Side-chain changes in an antibody Fv directed at a DUF5615 domain-containing protein

The target is a DUF5615 domain-containing protein, with the sequence: MKVKFLVDECTGKRLSNLLNVAGYDTIFVGDWKPSAPDDEVLDKANIEGRVLITDDKDFGELVFRLEKPSSGVILIRTSTTNSAIRMHLLETLLKSTNVYKKFIVLKDKVFKIRDA

The starting Fv, numbered sequentially along each chain, is: VH: QVQLVQSGAEVKKPGSSVKVSCKASGGTSNDLDISWVRQAPGQGLEWMGRITEFIDSENYAQKFQGRVTITADESTSTAYMELSSLRSEDTAVYYCASDDYSKKIRYGDLDIWGQGTMVTVSS VL: DIQMTQSPSSLSASVGDRVTITCRASQGISSYLAWYQQKPGKAPKLLIYDASSLLTGVPSRFSGSGSGTDFTFTISSLQPEDIATYYCQQGGSISITFGGGTKVEIK

Predicted complex (target, then binder):
């Protein structure tokens, strides 16, 4: 089974659409519940076993400290917000790495990884 | 196993700046996760801010926003706290502290502490 | 920043007494609360994390409880070596906040 994702509202719908086209069951927070509180986003990801994707620095730090969701986190820290470039970086990561139950910081040329 | 060793005591004049260092040793972490906490004589603990290298993040307590800068040098495993525009009220012991991920300690828990650095601000 | 109200500010008790210290958060912090012990001239020492979890090596006479906004720290049988100031600390937000401290003395 391919990994499932929850894409944070600030990260953008276009990235979520690209993930779905690529065959990853992906929910965009903005479609599910616009302006959802952080705790509800975390609960959604945990309950449904989804890896959270966010590019929000403050939310990323909060979830890093809370060690949630247990399914894992990909924090995007690329220099660009271009969704096609980010999707390419994500696909490269996914081909080489099991992202489930990991905390990953995805950068332009490298990524960092810890257990979630 | 991780140890935090801080730079020595400093005496400063009002209006100047101080930069305190905190060297981490004995750990296997490549990324520093260091908070700075101060304590004025006879007073309680006051968190100033944190650097989290793993996620490239720095956060500061509202009270110190604009006066404190926290940095790190990965090559030397050393974090720094610089406090500018010093006042007599900034006289305190300054601690660096870290959470130890190997013990599954949660957000903001500070298990490892440096020995403290006394900074005295006097005219 | 989340405000932490800790009480009492000081207390005096006999060896063997049960000691209780409370902290109240200005908003919900789930179970993200820690307790520290600080002896004069020393750095603080973490005793309890996640509201109720004892750090390895901490004596079992120490305990913590609570969630949301109201938290309690207990020493079941006060010992002479427990003379210290105790602090709560919230970790429910990006900014950390400490309680004002409770100085514990032996009668």
């Amino acid at each position: 089974m391919k990994v499932k994702f929850l894409v944070d509202e600030c990260t953008g719908k276009r990235l979520s659409n690209l993930l779905n086209v690529a065959g990853y069951d992906t929910i965009f927070v903005g479609d599910w519940k616009p302006s959802a509180p952080d705790d509800e986003v975390l609960d959604k990801a945990n309950i449904e076993g989804r890896v959270l994707i966010t590019d929000d620095k403050d939310f990323g730090e909060l979830v890093f400290r809370l060690e949630k969701p247990s399914s894992g986190v990909i924090l995007i820290r690329t220099s660009t917000t271009n969704s096609a470039i980010r999707m390419h970086l994500l696909e490269t990561l996914l081909k080489s790495t099991n992202v489930y139950k990991k905390f990953i910081v995805l950068k332009d040329k490298v990524f960092k990884i810890r257990d979630a | 196993q991780v140890q935090l060793v801080q730079s020595g005591a400093e005496v400063k004049k009002p209006g100047s700046s101080v930069k305190v260092s905190c060297k981490a040793s004995g750990g296997t972490s490549n990324d520093l996760d260091i908070s700075w906490v101060r304590q004025a004589p006879g007073q309680g603990l006051e968190w100033m801010g944190r650097i989290t290298e793993f996620i490239d993040s720095e956060n500061y307590a509202q009270k110190f926003q604009g006066r404190v800068t926290i940095t790190a040098d990965e090559s030397t495993s050393t974090a720094y706290m610089e406090l500018s525009s010093l006042r007599s009220e900034d006289t305190a012991v300054y601690y660096c502290a870290s959470d130890d991920y190997s013990k599954k300690i949660r957000y903001g828990d500070l298990d490892i502490w440096g020995q403290g650095t006394m900074v005295t601000v006097s005219s | 920043d989340i405000q932490m109200t800790q009480s009492p500010s000081s207390l005096s008790a006999s060896v063997g007494d049960r000691v209780t210290i409370t902290c109240r958060a200005s908003q919900g912090i789930s179970s993200y609360l820690a307790w520290y012990q600080q002896k004069p001239g020393k750095a603080p020492k973490l005793l309890i994390y996640d509201a109720s979890s004892l750090l390895t090596g901490v004596p079992s006479r120490f305990s913590g409880s609570g969630s949301g906004t109201d938290f309690t720290f207990t020493i079941s049988s006060l010992q002479p070596e427990d003379i210290a100031t105790y602090y709560c600390q919230q970790g429910g937000s990006i900014s950390i906040t400490f309680g004002g401290g409770t100085k514990v003395e032996i009668k």

All structures and effects on binding described here are computed predictions, and none has been measured.

The first mutant, VH p.Ile55Leu in CDR-H2, is expected to enhance affinity. Leucine keeps isoleucine's packing against target Glu61, Phe64 and Phe103, though not against Leu75. Elsewhere, VH Asp31 gains a salt bridge to target Arg114, and VH Asn59 loses its hydrogen bond to target Glu61. Moving the branch point of the side chain may let the loop settle more comfortably on this largely hydrophobic patch. This mutant becomes the parent sequence.

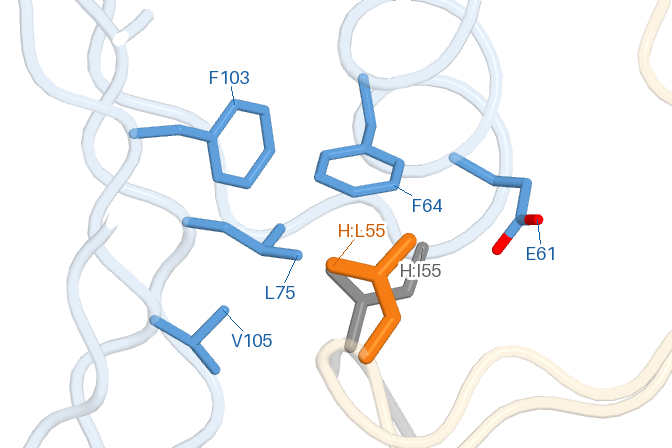
VH p.Ile55Leu beside target Glu61, Phe64, Leu75 and Phe103, with the old side chain gray, the new one orange and target residues blue. Here and below, any dashes link polar atoms that lie close in one sampled model; a bond that most other predictions lack is treated as absent in the text.

With VH p.Arg106Gln in CDR-H3, affinity is expected to fall. Arginine hydrogen-bonds to the backbone of target Leu66, whereas the shorter, neutral glutamine only grazes target Glu67. Neighbouring VH Tyr107 also leaves target Arg65, and a new hydrogen bond from VH Thr52 to target Glu61 apparently does not compensate. The parent sequence is retained.

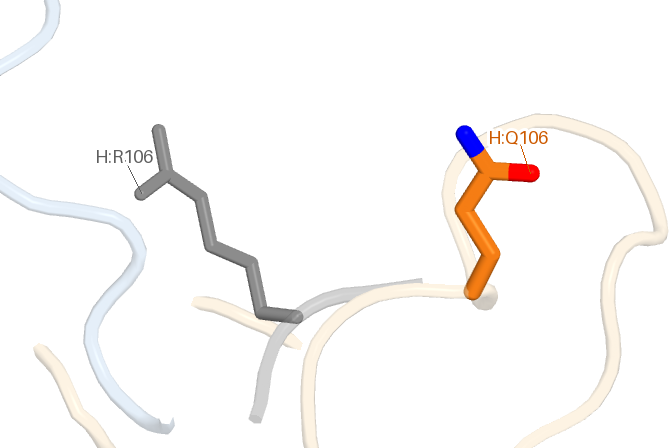
VH p.Arg106Gln, with the old binder overlaid on the new pose and no target residue near enough to draw.

Combining VH p.Phe54Asp and p.Asp56Gln in CDR-H2 is expected to reduce affinity sharply. In the parent sequence, Phe54 lies against target Phe64, Phe103, Val105, Lys112, Ile113 and Arg114, while Asp56 forms a salt bridge with target Lys107. The mutant cannot be placed reliably on the target. Putting a carboxylate among hydrophobic groups and removing an ion pair could each be costly. Neither change is kept.

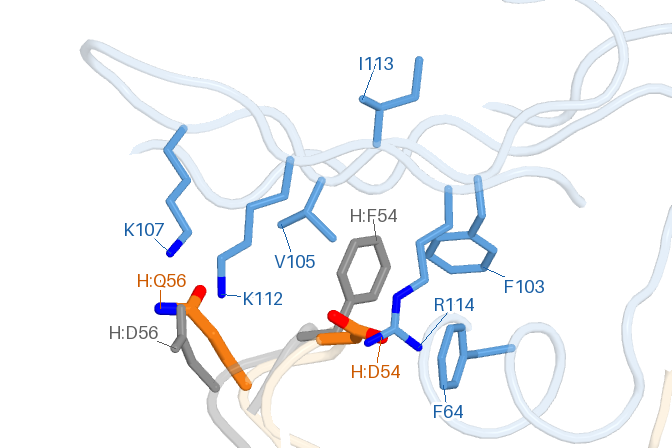
VH p.Phe54Asp and p.Asp56Gln overlaid on the earlier pose, near target Phe64, Phe103, Val105 and Lys107.

VH p.Asp33Trp, in CDR-H1, is expected to reduce affinity greatly. The salt bridge from aspartate to target Arg65 gives way to indole packing on target Phe64 and Arg114. VH Leu55 shifts from target Glu61 and Phe64 toward Gly60, and VH Ser57 loses its hydrogen bond to target Glu61. The bulky ring seems to displace CDR-H2 as well as removing a complementary charge, so the parent sequence stands.

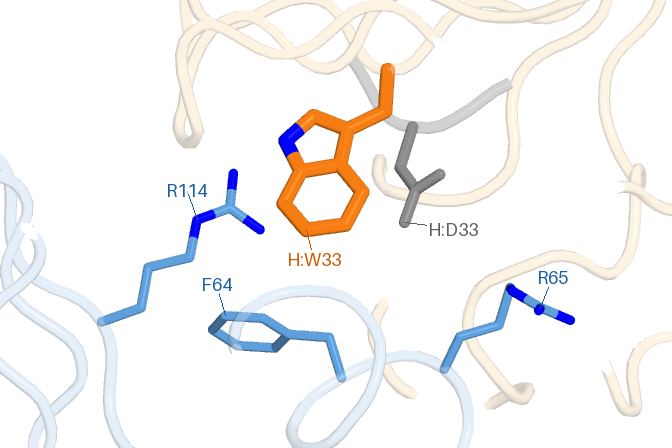
VH p.Asp33Trp with target Phe64, Arg65 and Arg114.

For VH p.Glu53Leu together with p.Arg106Tyr, a large drop in affinity is expected. Position 53 keeps its backbone hydrogen bond to target Lys112, but VH Asp56 replaces VH Asp31 as that lysine's salt-bridge partner. Tyr106 finds no lasting contact to replace arginine's bond to the target Leu66 backbone. That loss plausibly contributes, although the changes are not separated here. Both are discarded.

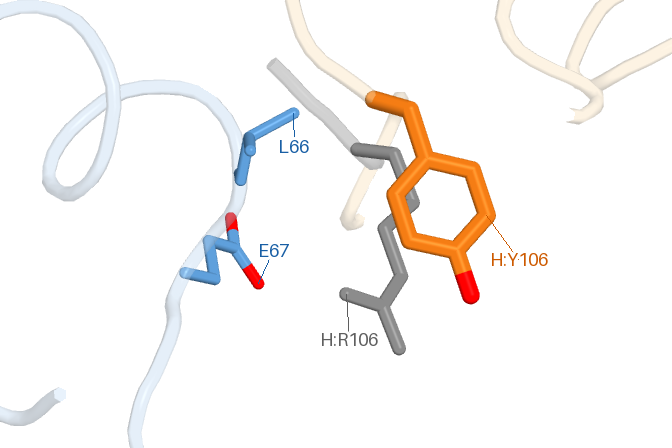
VH p.Arg106Tyr with target Leu66 and Glu67.

The next mutant pairs VH p.Tyr107Ala in CDR-H3 with VL p.Gly91Glu in CDR-L3, and is expected to reduce affinity. Tyrosine rests against target Arg65, which alanine scarcely reaches. Gly91 only brushes target Leu66, and glutamate there finds no steady partner. Lost aromatic packing or an unpaired charge could be responsible, and the parent sequence is unchanged.

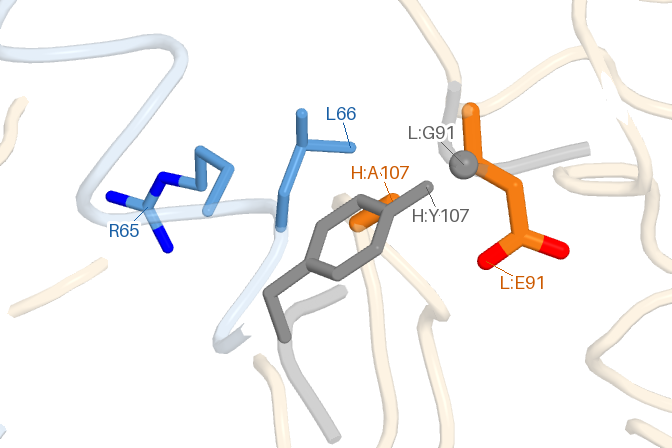
VH p.Tyr107Ala and VL p.Gly91Glu with target Arg65 and Leu66.

VL p.Ser53Thr in CDR-L2 and VL p.Gly92Leu in CDR-L3 are together expected to reduce affinity severely. Position 53 makes no persistent target contact with either residue, and position 92 merely trades a glancing contact with target Leu62 for one with Arg65. These contacts do not explain the result, though the loop may need glycine's small size or flexibility. The pair is dropped.

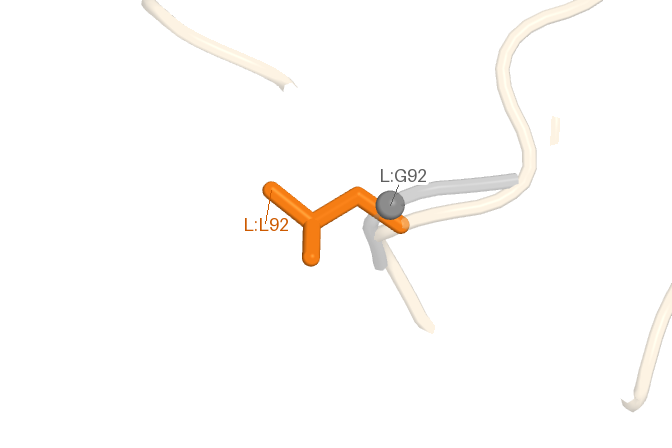
VL p.Gly92Leu, with the old binder overlaid on the new pose and no target residue within drawing distance.

Two CDR-H3 changes, VH p.Tyr101Arg and p.Lys104Gly, are jointly expected to enhance affinity. Tyr101 packs against target Arg114, whereas Arg101 forms a salt bridge with target Glu67. Position 104 has no steady target contact before or after, and VL Tyr32 gains a hydrogen bond to the target Leu66 backbone. The new charge pair is an appealing explanation, but glycine may also help by reshaping the loop. Both changes enter the parent sequence.

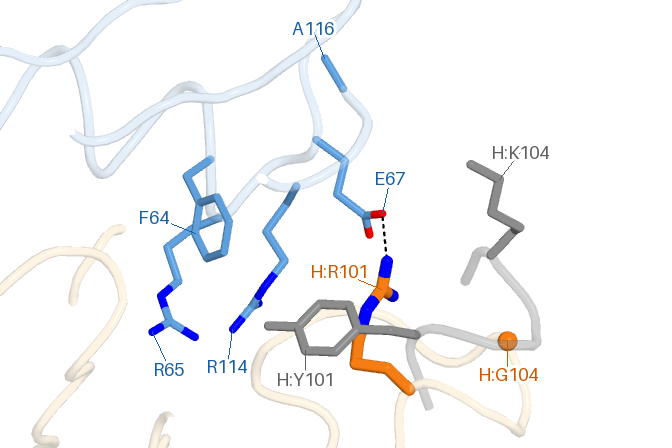
VH p.Tyr101Arg and p.Lys104Gly with target Phe64, Arg65, Glu67 and Arg114.

Affinity is expected to rise when VH p.Glu53Thr is combined with VL p.Ile94Leu. In the current parent sequence, Glu53 makes only slight contact with target Lys107 and Lys112, while Thr53 forms a backbone hydrogen bond to Lys107. In CDR-L3, Leu94 covers target Asp58, Glu61 and Leu62, just as isoleucine does. Either change might refine the fit, and both are carried forward.

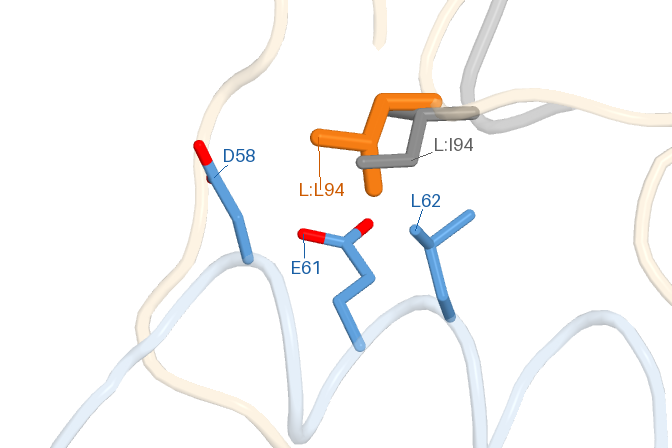
VL p.Ile94Leu with target Asp58, Glu61 and Leu62.

VH p.Phe54Gly alone is expected to reduce affinity drastically. The ring's broad packing shrinks to faint contacts with target Val105, Lys112 and Arg114, and VH Tyr107 loses its hold on target Glu67 and Arg114. Together with the earlier aspartate mutant, this suggests that a large hydrophobic side chain here anchors the interface. Phe54 stays.

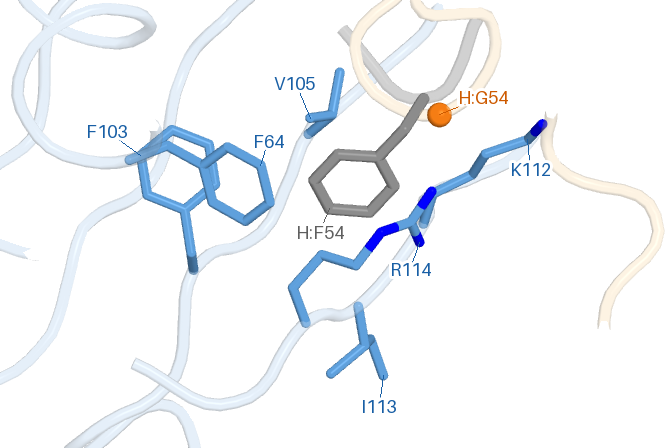
VH p.Phe54Gly with target Phe64, Phe103, Val105, Lys112, Ile113 and Arg114.

The conservative change VH p.Arg106Lys is expected to reduce affinity. Arg106 by now only skims target Leu66 and Glu67, and lysine actually gains a salt bridge to Glu67. However, VL Tyr32 loses its hydrogen bond to the target Leu66 backbone. Since the glutamine and tyrosine mutants also fare worse, arginine may support the local arrangement in a way that charge alone cannot. It is retained.

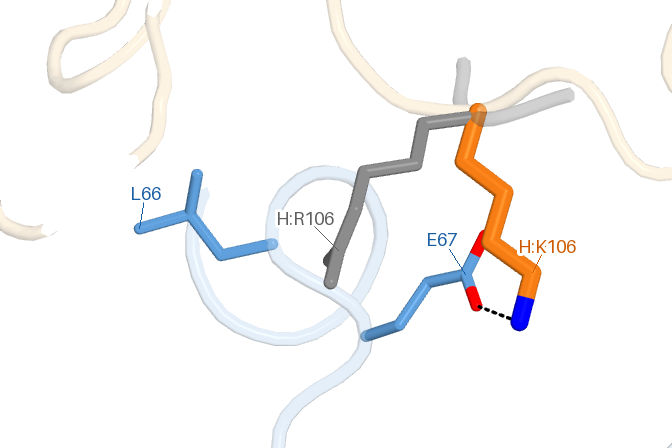
VH p.Arg106Lys with target Leu66 and Glu67.

A steep decline in affinity is expected from VL p.Tyr32Ala in CDR-L1. Tyrosine both packs on target Leu66 and hydrogen-bonds to its backbone, and alanine does neither. A ring with a polar tip appears well suited to a site that offers an aliphatic side chain beside an accessible peptide group. The parent sequence keeps Tyr32.

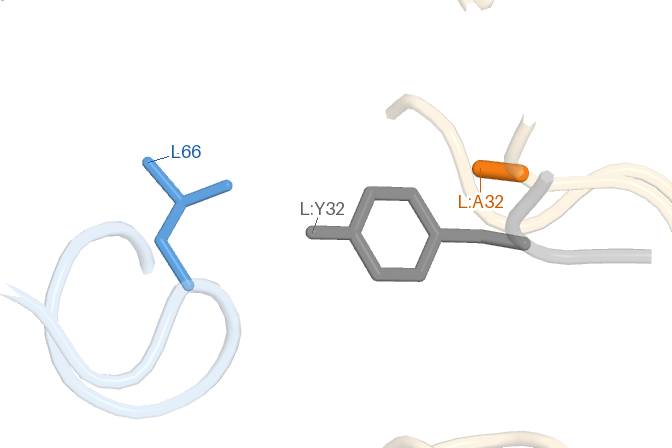
VL p.Tyr32Ala with target Leu66.

Introducing VH p.Ser57Glu and p.Tyr107Asp is expected to reduce affinity substantially. Ser57 hydrogen-bonds to target Glu61; glutamate instead pairs with target Lys57 and Arg77 but brings a like charge close to Glu61, whose salt bridge with VH Arg50 disappears. Asp107 pairs with target Arg65 but gives up tyrosine's packing on target Phe64 and Glu67 and its hydrogen bond to Arg114. The added salt bridges seem insufficient to offset these losses, and neither change is adopted.

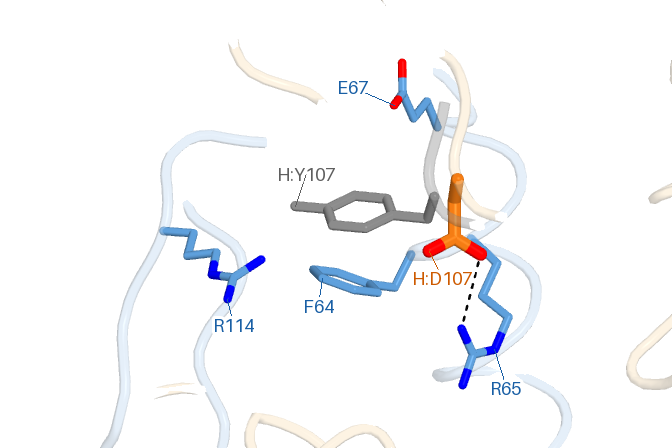
VH p.Tyr107Asp with target Phe64, Arg65, Glu67 and Arg114.

The CDR-H2 mutant carrying VH p.Arg50Asp and p.Thr53Gln is expected to have much lower affinity. Arg50 forms a salt bridge with target Glu61 and packs on target Arg65 despite their like charges. Asp50 pairs with Arg65 instead, while VH Asp33 loses that same partner, so one ion pair may simply replace another. Gln53 lacks threonine's backbone bond to target Lys107, and VH Leu55 slips away from target Glu61. The parent sequence remains in place.

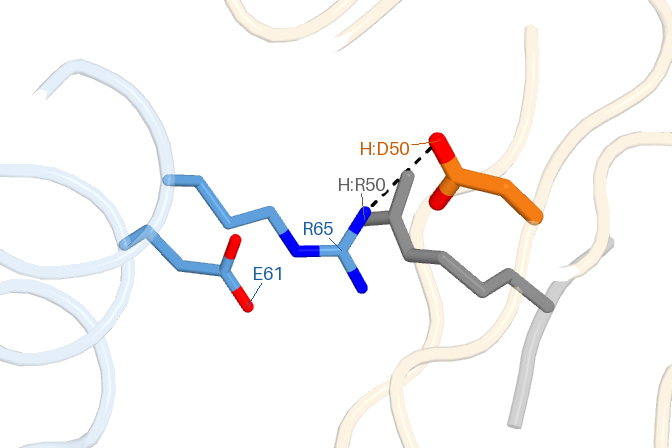
VH p.Arg50Asp with target Glu61 and Arg65.

Together, VH p.Arg50Asn and p.Tyr107Phe are expected to reduce affinity markedly. Asn50 has no bridge to target Glu61 and hardly reaches Arg65. Phe107 still lies on target Arg65, but no longer packs on Phe64 or Glu67 and, lacking a hydroxyl, forgoes the hydrogen bond to Arg114. Either loss could matter, as neither position is tested alone. These changes are also set aside.

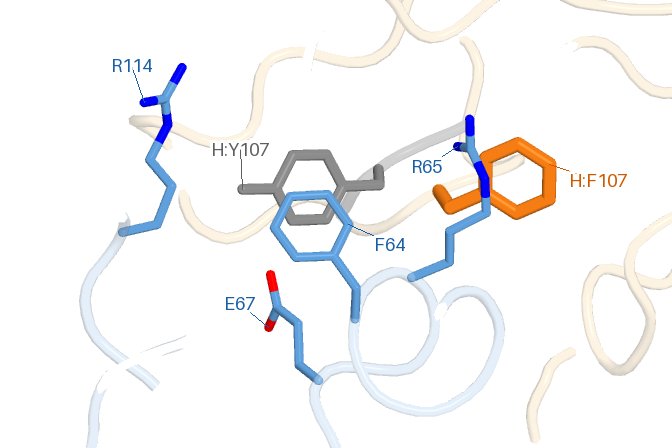
VH p.Tyr107Phe with target Phe64, Arg65, Glu67 and Arg114.

The best design carries VH p.Glu53Thr, p.Ile55Leu, p.Tyr101Arg and p.Lys104Gly, with VL p.Ile94Leu. Its interface is modelled with confidence, and it is expected to enhance affinity greatly over the starting Fv. Its sequence is: VH: QVQLVQSGAEVKKPGSSVKVSCKASGGTSNDLDISWVRQAPGQGLEWMGRITTFLDSENYAQKFQGRVTITADESTSTAYMELSSLRSEDTAVYYCASDDRSKGIRYGDLDIWGQGTMVTVSS VL: DIQMTQSPSSLSASVGDRVTITCRASQGISSYLAWYQQKPGKAPKLLIYDASSLLTGVPSRFSGSGSGTDFTFTISSLQPEDIATYYCQQGGSLSITFGGGTKVEIK

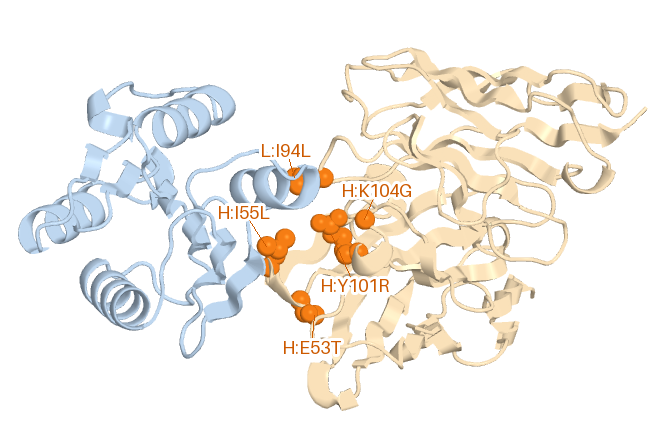
The final complex, with the target pale blue, the binder pale orange and side chains that differ from the start as orange spheres.

For this target, the predictions favor hydrophobic packing surrounded by matched polar groups. VH Phe54 and Leu55 cover the patch around target Phe64 and Phe103, VL Tyr32 engages target Leu66, and VL Leu94 lies against target Leu62. Acidic VH Asp31, Asp33 and Asp56 meet target Lys112 and Arg114, Arg65, and Lys107, respectively, while basic VH Arg50 and Arg101 meet target Glu61 and Glu67. Arginine is preferred at VH 106, and mutants with several changes point, less firmly, to tyrosine at VH 107, serine at VH 57 and glycine at VL 91 and 92. The predictions argue against stripping the rings from VH 54 or VL 32, adding bulk at VH 33, or sacrificing established packing and hydrogen bonds for an extra salt bridge.